Side-chain swaps in a minibinder for a Caulobacter NADAR domain protein

The target is the NADAR domain-containing protein from Caulobacter sp. FWC2.

Target sequence: MAEIRFYRASEKPYGVFSNLYRREIEFEGDRFMTAEHAYQAGKARKPEVKAWLMAAPSPALLAMAAHGLYYWDVSPGWSKLKFDRMRGVLRAKFTQHPDLAELLLSTGELRLVESATVDSPVNRLWGEVNGVGENTLGIMLMELRTELRRERGGQEILAAE

Starting binder: MSLKKIIKIAKEAFKEAYDKVKEYIDQDNDDDDDDLNSPESIIFILQTFIRFFINALVRALLQ

Predicted structure:
């Protein structure tokens, strides 16, 4: 099966799948510059840690700070809660921006892969490094693609009736 | 705790903090390179390094 590999937010056209792609998202009553901001806001155990993370000058620096948090600054149960949070953030991103939803749907049934360059446990969890990893972000994007396709199909049936 | 052990812990904490910051700088995540060289970015990187270093020290001392 052919696949789409993405990593850098600036790549065209699929860089928009990066969590660091700048597109404002409303999530849980707050507004965030990127999916990464919305996701990492849930990791911070205390308001002052969250404020520090959100003050990062760029999405990449936010990610750096958030990935390095020590356990006493991390929300209880984060190791399990983070997956459903990412799903929720991705759904918010793509349902709030029709152009992004159309691009995601346009990928059809192609495998989507976050292809990172630095070998780390985080990058192997969320993506692949040299073809090896869980590719959790790619899997979640493909799951969302299926959900949106079903919703569009149902909407079109209702409109034809 | 001996001075040698304190020095070893400090060196290891420094390396841990350095490696965490270096990992993300090396990822080349498509942020504007000028943003990484701005005073705001440099200050944030240094503050983050200091936080990682202090946390690494605290973790080592709790063991």
């Amino acid at each position: 099966m052919a696949e789409i590999r993405f990593y850098r937010a600036s790549e065209k056209p699929y860089g928009v799948f990066s969590n660091l792609y700048r597109r404002e998202i409303e999530f849980e009553g707050d507004r965030f510059m990127t999916a990464e901001h919305a996701y990492q806001a849930g990791k911070a155990r205390k308001p002052e840690v969250k404020a520090w993370l959100m003050a990062a000058p760029s999405p990449a620096l936010l990610a750096m700070a958030a990935h390095g948090l020590y356990y006493w600054d991390v929300s209880p149960g984060w190791s399990k809660l983070k997956f459903d949070r990412m799903r929720g953030v991705l759904r918010a991103k793509f349902t709030q921006h029709p152009d992004l939803a159309e691009l995601l749907l346009s990928t059809g049934e192609l495998r989507l892969v976050e292809s990172a360059t630095v070998d780390s446990p985080v990058n192997r969890l969320w993506g692949e490094v040299n073809g090896v990893g869980e590719n959790t972000l790619g899997i979640m994007l493909m799951e969302l693609r299926t959900e949106l396709r079903r919703e569009r199909g149902g909407q079109e049936i209702l409109a034809a009736e | 705790m001996s001075l040698k052990k304190i020095i070893k812990i400090a060196k290891e904490a420094f390396k841990e903090a350095y490696d965490k910051v270096k990992e993300y700088i090396d990822q080349d995540n498509d942020d504007d390179d000028d943003d990484l060289n701005s005073p705001e970015s440099i200050i944030f990187i240094l503050q983050t390094f200091i936080r990682f270093f202090i946390n690494a020290l605290v973790r080592a001392l709790l063991q």

All structures here are computed, and every outcome is a prediction from a modeled interface rather than a measurement.

Trial 1 makes the swaps D33→G, I50→T and V58→I in the starting binder, which serves as the reference, meaning the best design so far. Loop residue D33 and I50 in the second helix have no lasting target contact, while V58, further along that helix, rests on the target's W72. Predicted binding is essentially unchanged. G33 and T50 stay clear of the target, and I58 meets the same tryptophan, so the extra carbon seems to add little here.

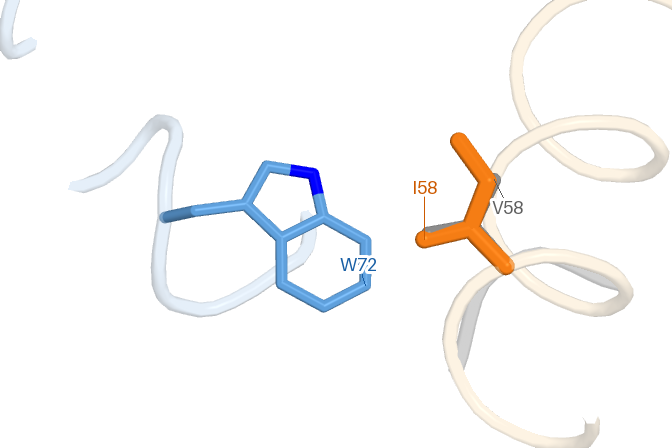
V58→I beside the target's W72, with the old side chain gray, the new one orange and target residues blue. Dashes in these pictures mark polar contacts in a single prediction; some don't hold up in repeat predictions, and the text doesn't count them.

Trial 2 changes the second helix with E40→F, F52→L and L62→F. E40 lies against the target's P57, and L62 grazes Y71 and W72. F52 covers the target's A65 and G68, and its backbone hydrogen-bonds to Y70. The design scores far below the reference, and the binder shifts position. F40 stays on P57, F62 has no lasting contact, and L52 meets H67 and G68 without the bond to Y70. A flat ring may suit this surface of small residues better than leucine, though all three swaps are suspects.

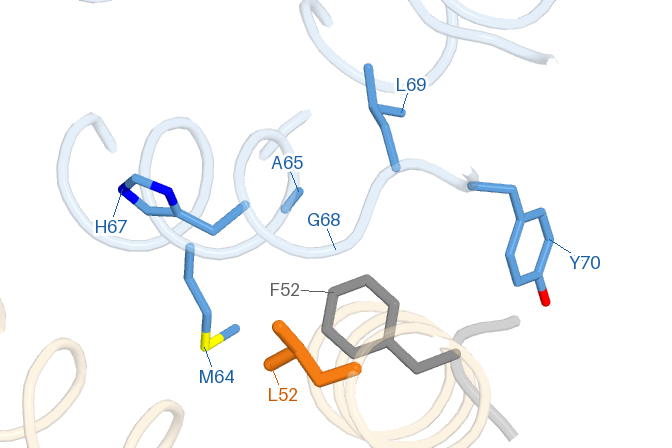
F52→L near the target's A65, H67, G68 and Y70.

Trial 3 combines D28→A, at the end of the first helix, with D34→V in the loop. D28 holds the target's R8 through a salt bridge and a backbone hydrogen bond, and D34 has no regular partner. The predicted effect is neutral. A28 only brushes the target's A60, V34 reaches S58, and the binder's D30 gains a backbone bond to R8. The flexible, acidic loop apparently has other ways to engage this arginine.

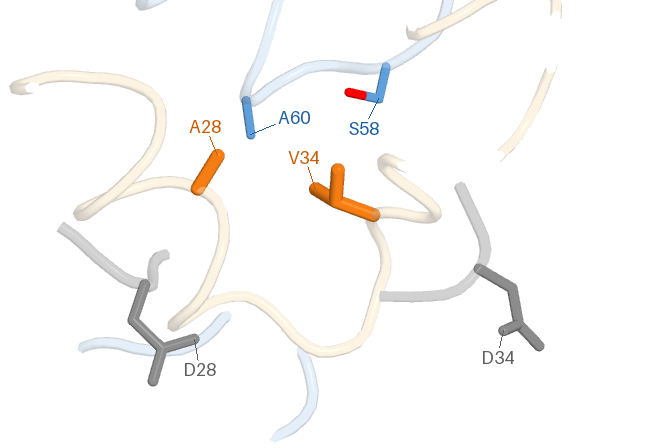
D28→A and D34→V near the target's S58 and A60, with the old binder overlaid on the new pose.

Trial 4 brings E23→Q in the first helix, D34→V in the loop and T48→V in the second helix. E23 hydrogen-bonds to the target's S120, D34 is unengaged, and T48 sits among the target's W52, M64 and A65. This is a better predicted binder and becomes the reference. Q23 now leans on V118, V34 lies over P57 and S58, and V48 keeps the threonine's neighbors. Replacing a hydroxyl with a methyl in that nonpolar patch is a plausible gain, but no swap is isolated.

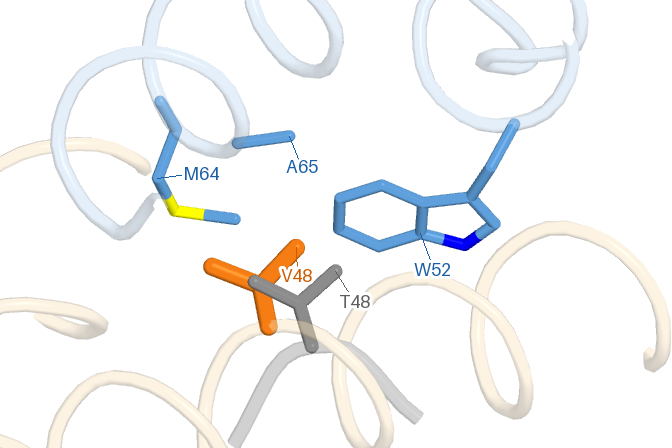
T48→V among the target's W52, M64 and A65.

Trial 5 tests D26→N in the first helix with F44→Y and I54→F in the second. D26 skims the target's R8, F44 nests among W52, A56, P57, L61 and A65, and I54 contacts Y70. The variant ranks lower. N26 loses touch, and F54 extends to W72. Y44 hydrogen-bonds to the backbone of W52 but gives up L61, which suggests that a hydroxyl may pull the ring away from a good hydrophobic fit.

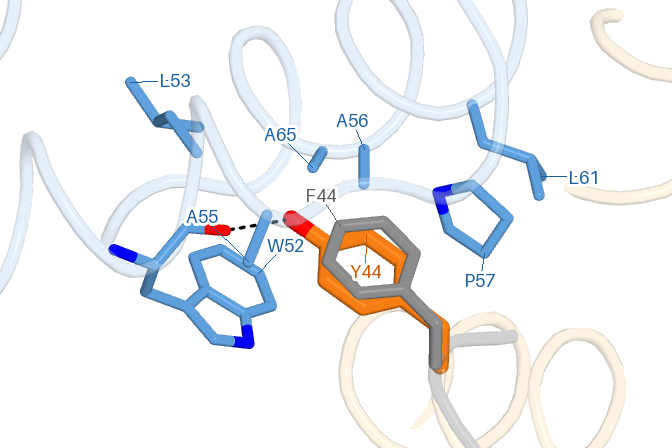
F44→Y with the target's W52, A56, P57, L61 and A65.

In trial 6 the swaps are L36→F in the loop and I45→V and Q47→K in the second helix. L36 and I45 both press on the target's L61, while Q47 lies along W52 and hydrogen-bonds to it. The result is computed to be unfavorable. F36 keeps L61, but V45 and K47 hardly reach their partners. Valine may be too short, and lysine cannot accept a hydrogen bond from the tryptophan ring as glutamine can.

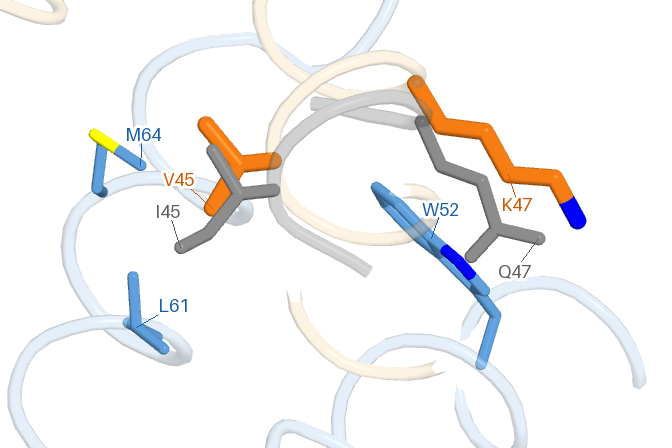
I45→V and Q47→K near the target's W52, L61 and M64.

Trial 7 pairs V21→L in the first helix with S41→M in the second. V21 touches the target's M64, and S41 is just within reach of P57 and L61. The predicted effect is strongly negative. L21 retains M64 and M41 sits more fully on P57 and L61, yet the binder's Q27 loses its hydrogen bonds to the target's Y7 and R8. Added bulk may disturb how the helices settle, although the local contacts do not explain so large a drop.

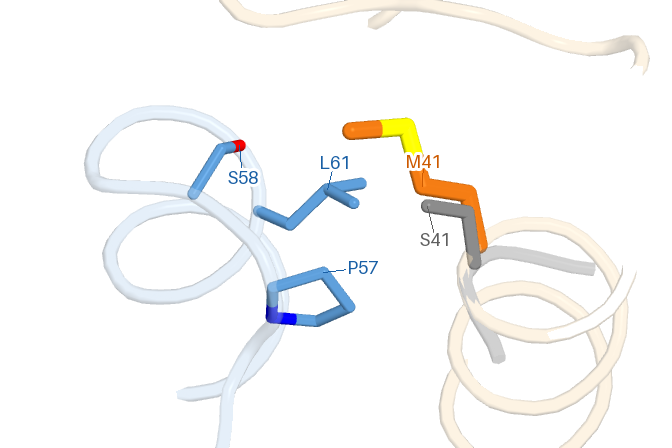
S41→M beside the target's P57, S58 and L61.

Trial 8 applies Q23→M in the first helix and E40→A and S41→D early in the second. Q23 contacts the target's V118, E40 contacts P57, and S41 grazes P57 and L61. The design scores level with the reference. M23 spans V118 and S120, A40 nearly lets go of P57, and D41 meets L61. Unless the effects cancel, neither the amide at 23 nor the charge at 40 seems essential.

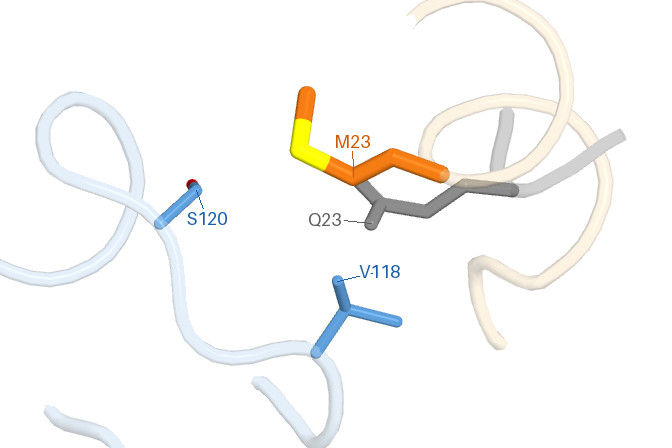
Q23→M next to the target's V118 and S120.

Trial 9 makes Q27→L late in the first helix and V34→T in the loop. Q27 hydrogen-bonds to the target's Y7 and N123, rests against Y7, and bonds to R8 through its backbone. V34 covers the target's P57 and S58. The ranking hardly moves. T34 keeps both partners, while L27 retains only the contact with Y7. New hydrogen bonds from the binder's D26 backbone to R8 and from D28 to S58 may compensate.

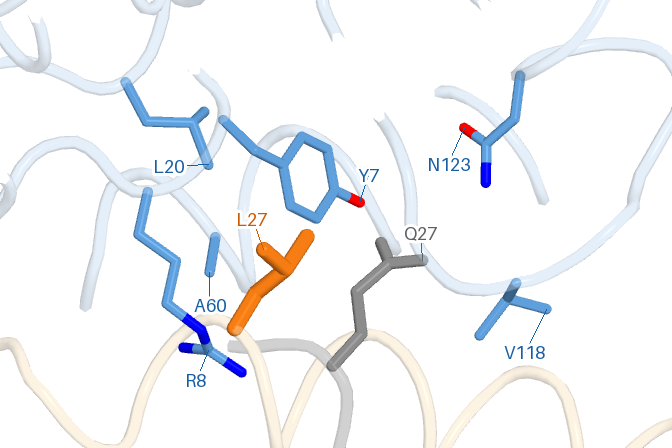
Q27→L with the target's Y7, R8, V118 and N123.

Trial 10 puts N55→R and V58→I into the second helix. N55 hydrogen-bonds to the backbone of the target's G68, and V58 has no lasting contact in the current reference. The pair is computed to be favorable, and both swaps carry forward in a new reference. R55 bonds to the backbone of H67 and lies across G68 and Y70, while I58 reaches W72. Arginine's long chain and hydrogen-bond donors appear to suit this exposed backbone. V58→I came with no gain in trial 1, which points toward R55, but the other swaps and the background differed there.

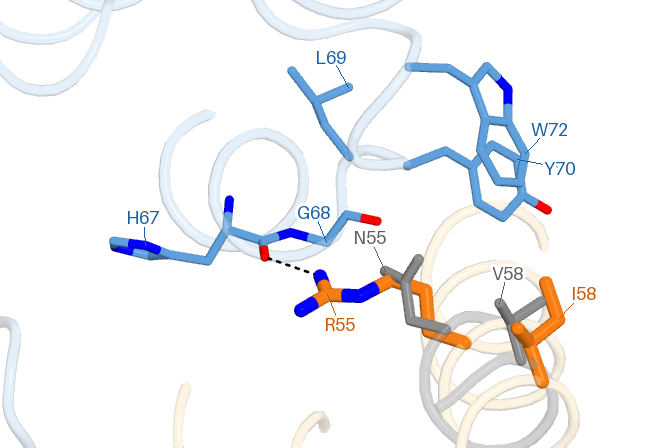
N55→R and V58→I along the target's H67, G68, Y70 and W72.

Trial 11 introduces Q27→V, D33→R and R55→K. In the first helix, Q27 engages the target's Y7, R8, V118 and N123. Loop residue D33 now forms a salt bridge with the target's R22, and R55 in the second helix holds H67, G68 and Y70. The outcome is a poorer predicted binder. V27 and R33 both disengage, whereas K55 bonds to the backbone of H67 and L69 and contacts L69, Y70 and Y71. The likelier costs are the short valine and the positive charge placed near R22.

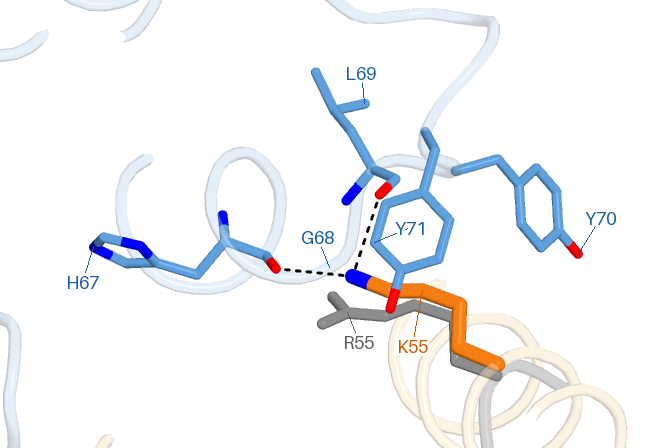
R55→K beside the target's H67, L69, Y70 and Y71.

Trial 12 consists of L3→I and I25→V in the first helix and I50→T in the second. L3 is away from the interface, I25 lightly touches the target's L61 and M64, and I50 skims Y70. The design ranks much lower. I3 stays distant, T50 still skims Y70, and V25 loses contact, while the binder's Q27 slips off Y7 and V118. These small changes explain the drop poorly, and weaker packing within the binder is one possibility.

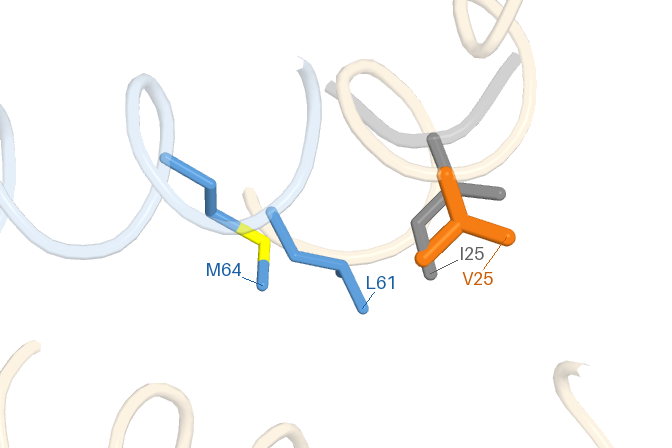
I25→V near the target's L61 and M64.

Trial 13 places D26→P in the first helix and Q47→P and F52→L in the second. The backbone of D26 bonds to the target's R8, Q47 bonds to W52, and F52 lies over H67 and G68. The predicted effect is sharply negative, and the binder docks differently. P26 lands on L20, A60 and A63, P47 touches W52 without the hydrogen bond, and L52 disengages. Proline lacks the backbone NH that a helix needs, so distortion is likely. F52→L also accompanied the shift in trial 2.

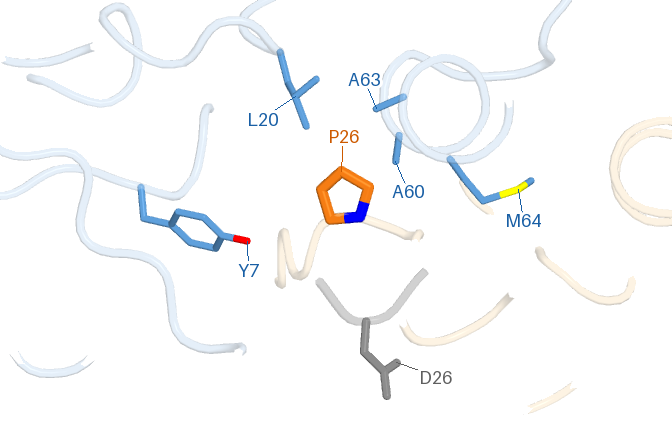
D26→P near the target's L20, A60 and A63, with the old binder overlaid on the new pose.

Trial 14 alters the end of the first helix with Q27→L and D28→A. Q27 contacts the target's Y7, R8, V118 and N123, and D28 bonds to Y7 while touching L20 and A60. The variant scores about the same as the reference. L27 keeps Y7, A28 meets L61, and the binder's D31 gains a salt bridge with R22. As in trials 3 and 9, the polar contacts here appear replaceable.

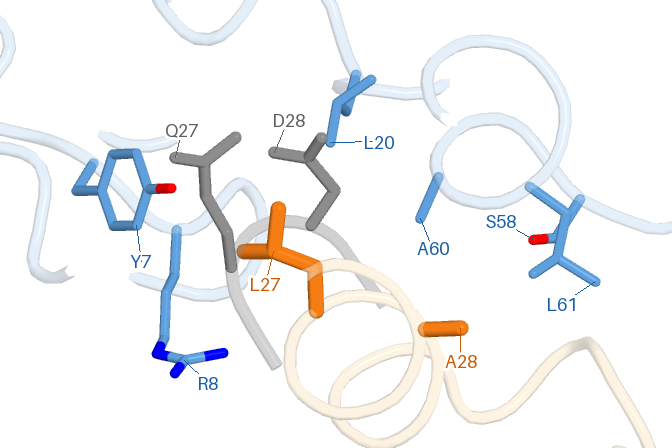
Q27→L and D28→A near the target's Y7, R8, A60 and L61, with the old binder overlaid on the new pose.

Trial 15 joins Q23→F in the first helix, D33→G in the loop and F44→L in the second helix. Q23 touches the target's V118, D33 pairs with R22, and F44 fills the hollow lined by W52, A56, P57, L61 and A65. This is a much poorer predicted binder. F23 covers V118 and S120, and G33 disengages as the binder's D32 takes over R22. L44 no longer reaches A65. An underfilled hollow is a reasonable explanation, though the bulk of F23 could contribute.

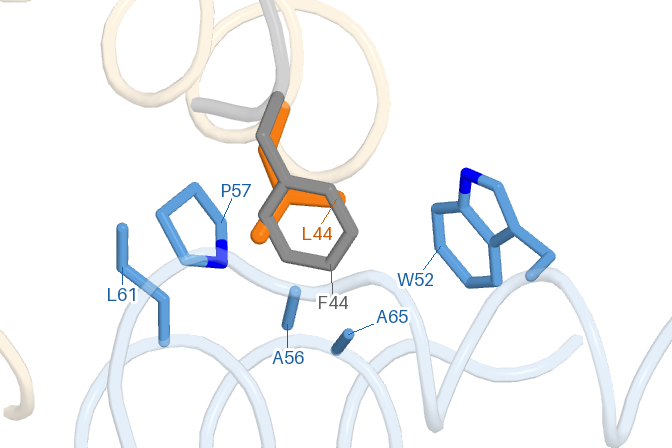
F44→L among the target's W52, A56, P57, L61 and A65.

Trial 16 uses Y24→L in the first helix with E40→F and R51→Q in the second. Y24 lies on the target's M64 and H67, E40 on P57, and R51 on W52 and Y70. The combination is computed to be strongly unfavorable. L24 keeps only M64, F40 adds A55, and Q51 gains hydrogen bonds to the backbone of A65 and G68. The binder's Q27 also parts from Y7. Losing the ring against H67 may unseat the first helix, but E40→F also featured in the steep fall of trial 2.

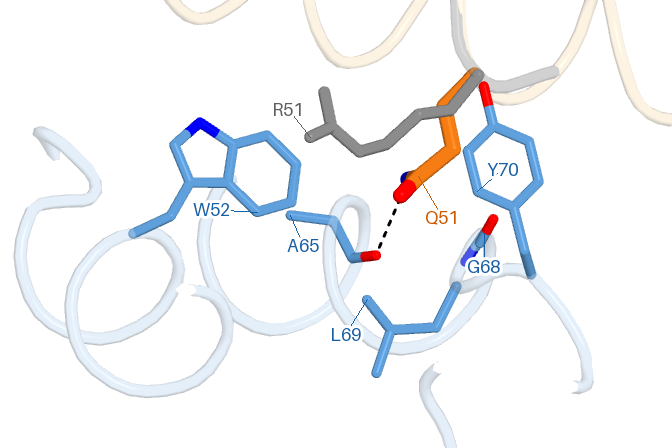
R51→Q with the target's W52, A65, G68 and Y70.

Trial 17 couples Q27→L in the first helix with I50→T in the second. Q27 engages the target's Y7, R8, V118 and N123, while I50 only brushes Y70. The design scores below the reference. L27 contacts Y7 and A60 and keeps the backbone bond to R8, T50 loses touch, and the binder's D28 leaves Y7, L20 and A60. Since Q27→L was tolerated twice, suspicion falls on threonine, a weaker helix former. It passed in trial 1, however, so any cost probably depends on context.

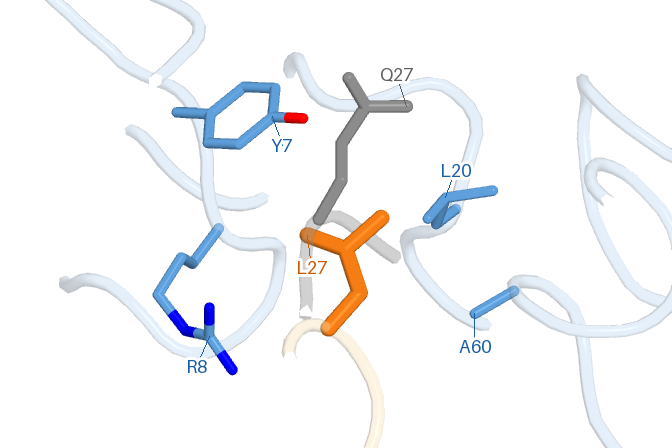
Q27→L near the target's Y7, R8 and A60, with the old binder overlaid on the new pose.

Trial 18 makes D19→E in the first helix and L62→K at the end of the second, where neither residue has a lasting target contact. The predicted effect is negligible. E19 and K62 also stay clear of the target, which probably explains the tolerance.

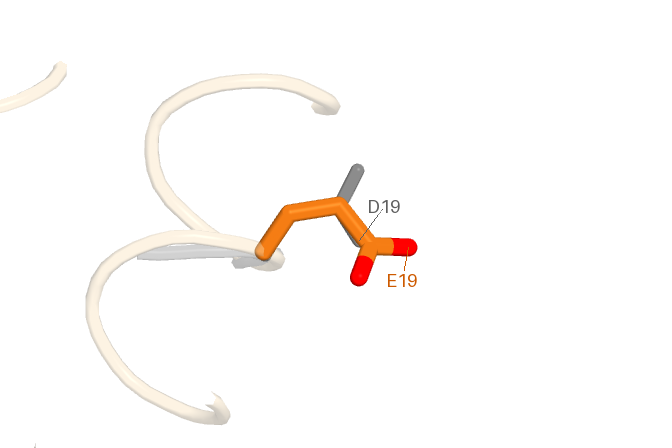
D19→E, with no target residue close enough to be drawn.

The best design overall is the reference from trial 10, carrying E23→Q, D34→V, T48→V, N55→R and V58→I. It is a far better predicted binder than the start, and its interface is modeled with confidence.

Final binder: MSLKKIIKIAKEAFKEAYDKVKQYIDQDNDDDDVDLNSPESIIFILQVFIRFFIRALIRALLQ

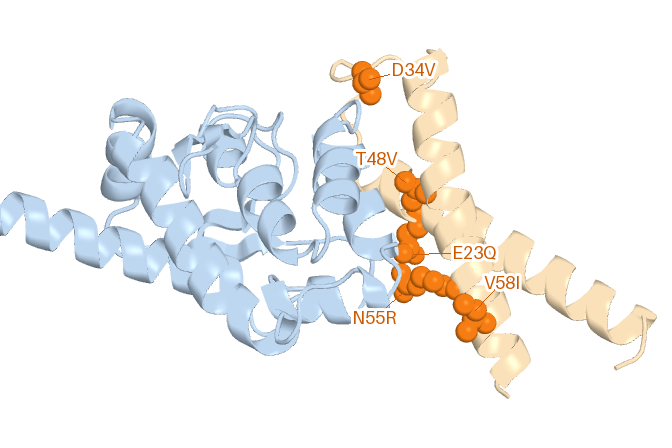
The final complex, with the target pale blue, the binder pale orange and side chains that differ from the start as orange spheres.

The predictions favor a closely fitted nonpolar center against the target's W52, P57, L61, M64 and A65. The binder supplies it with phenylalanine at 44, valine at 21 and 48, and isoleucine at 45, with Q47 hydrogen-bonding to W52 at the edge. Along the target's H67 to W72, they favor aromatic rings at binder positions 24 and 52, arginine at 55 to reach the backbone, and isoleucine at 58 against W72. Near the target's R8 and R22 they favor an acidic loop, although individual contacts there are interchangeable. Binder positions 19 and 62 tolerate charged swaps, and 23, 27, 28 and 34 allow some variety.

Because the swaps came in groups, the cautions are inferences. The predictions argue against prolines in the helices, leucine in place of the rings at 24, 44 and 52, tyrosine at 44, extra bulk at 21, 40 and 41, and a positive charge at 33. They also favor keeping I25 and I50, which hardly touch the target but may support the helices that do.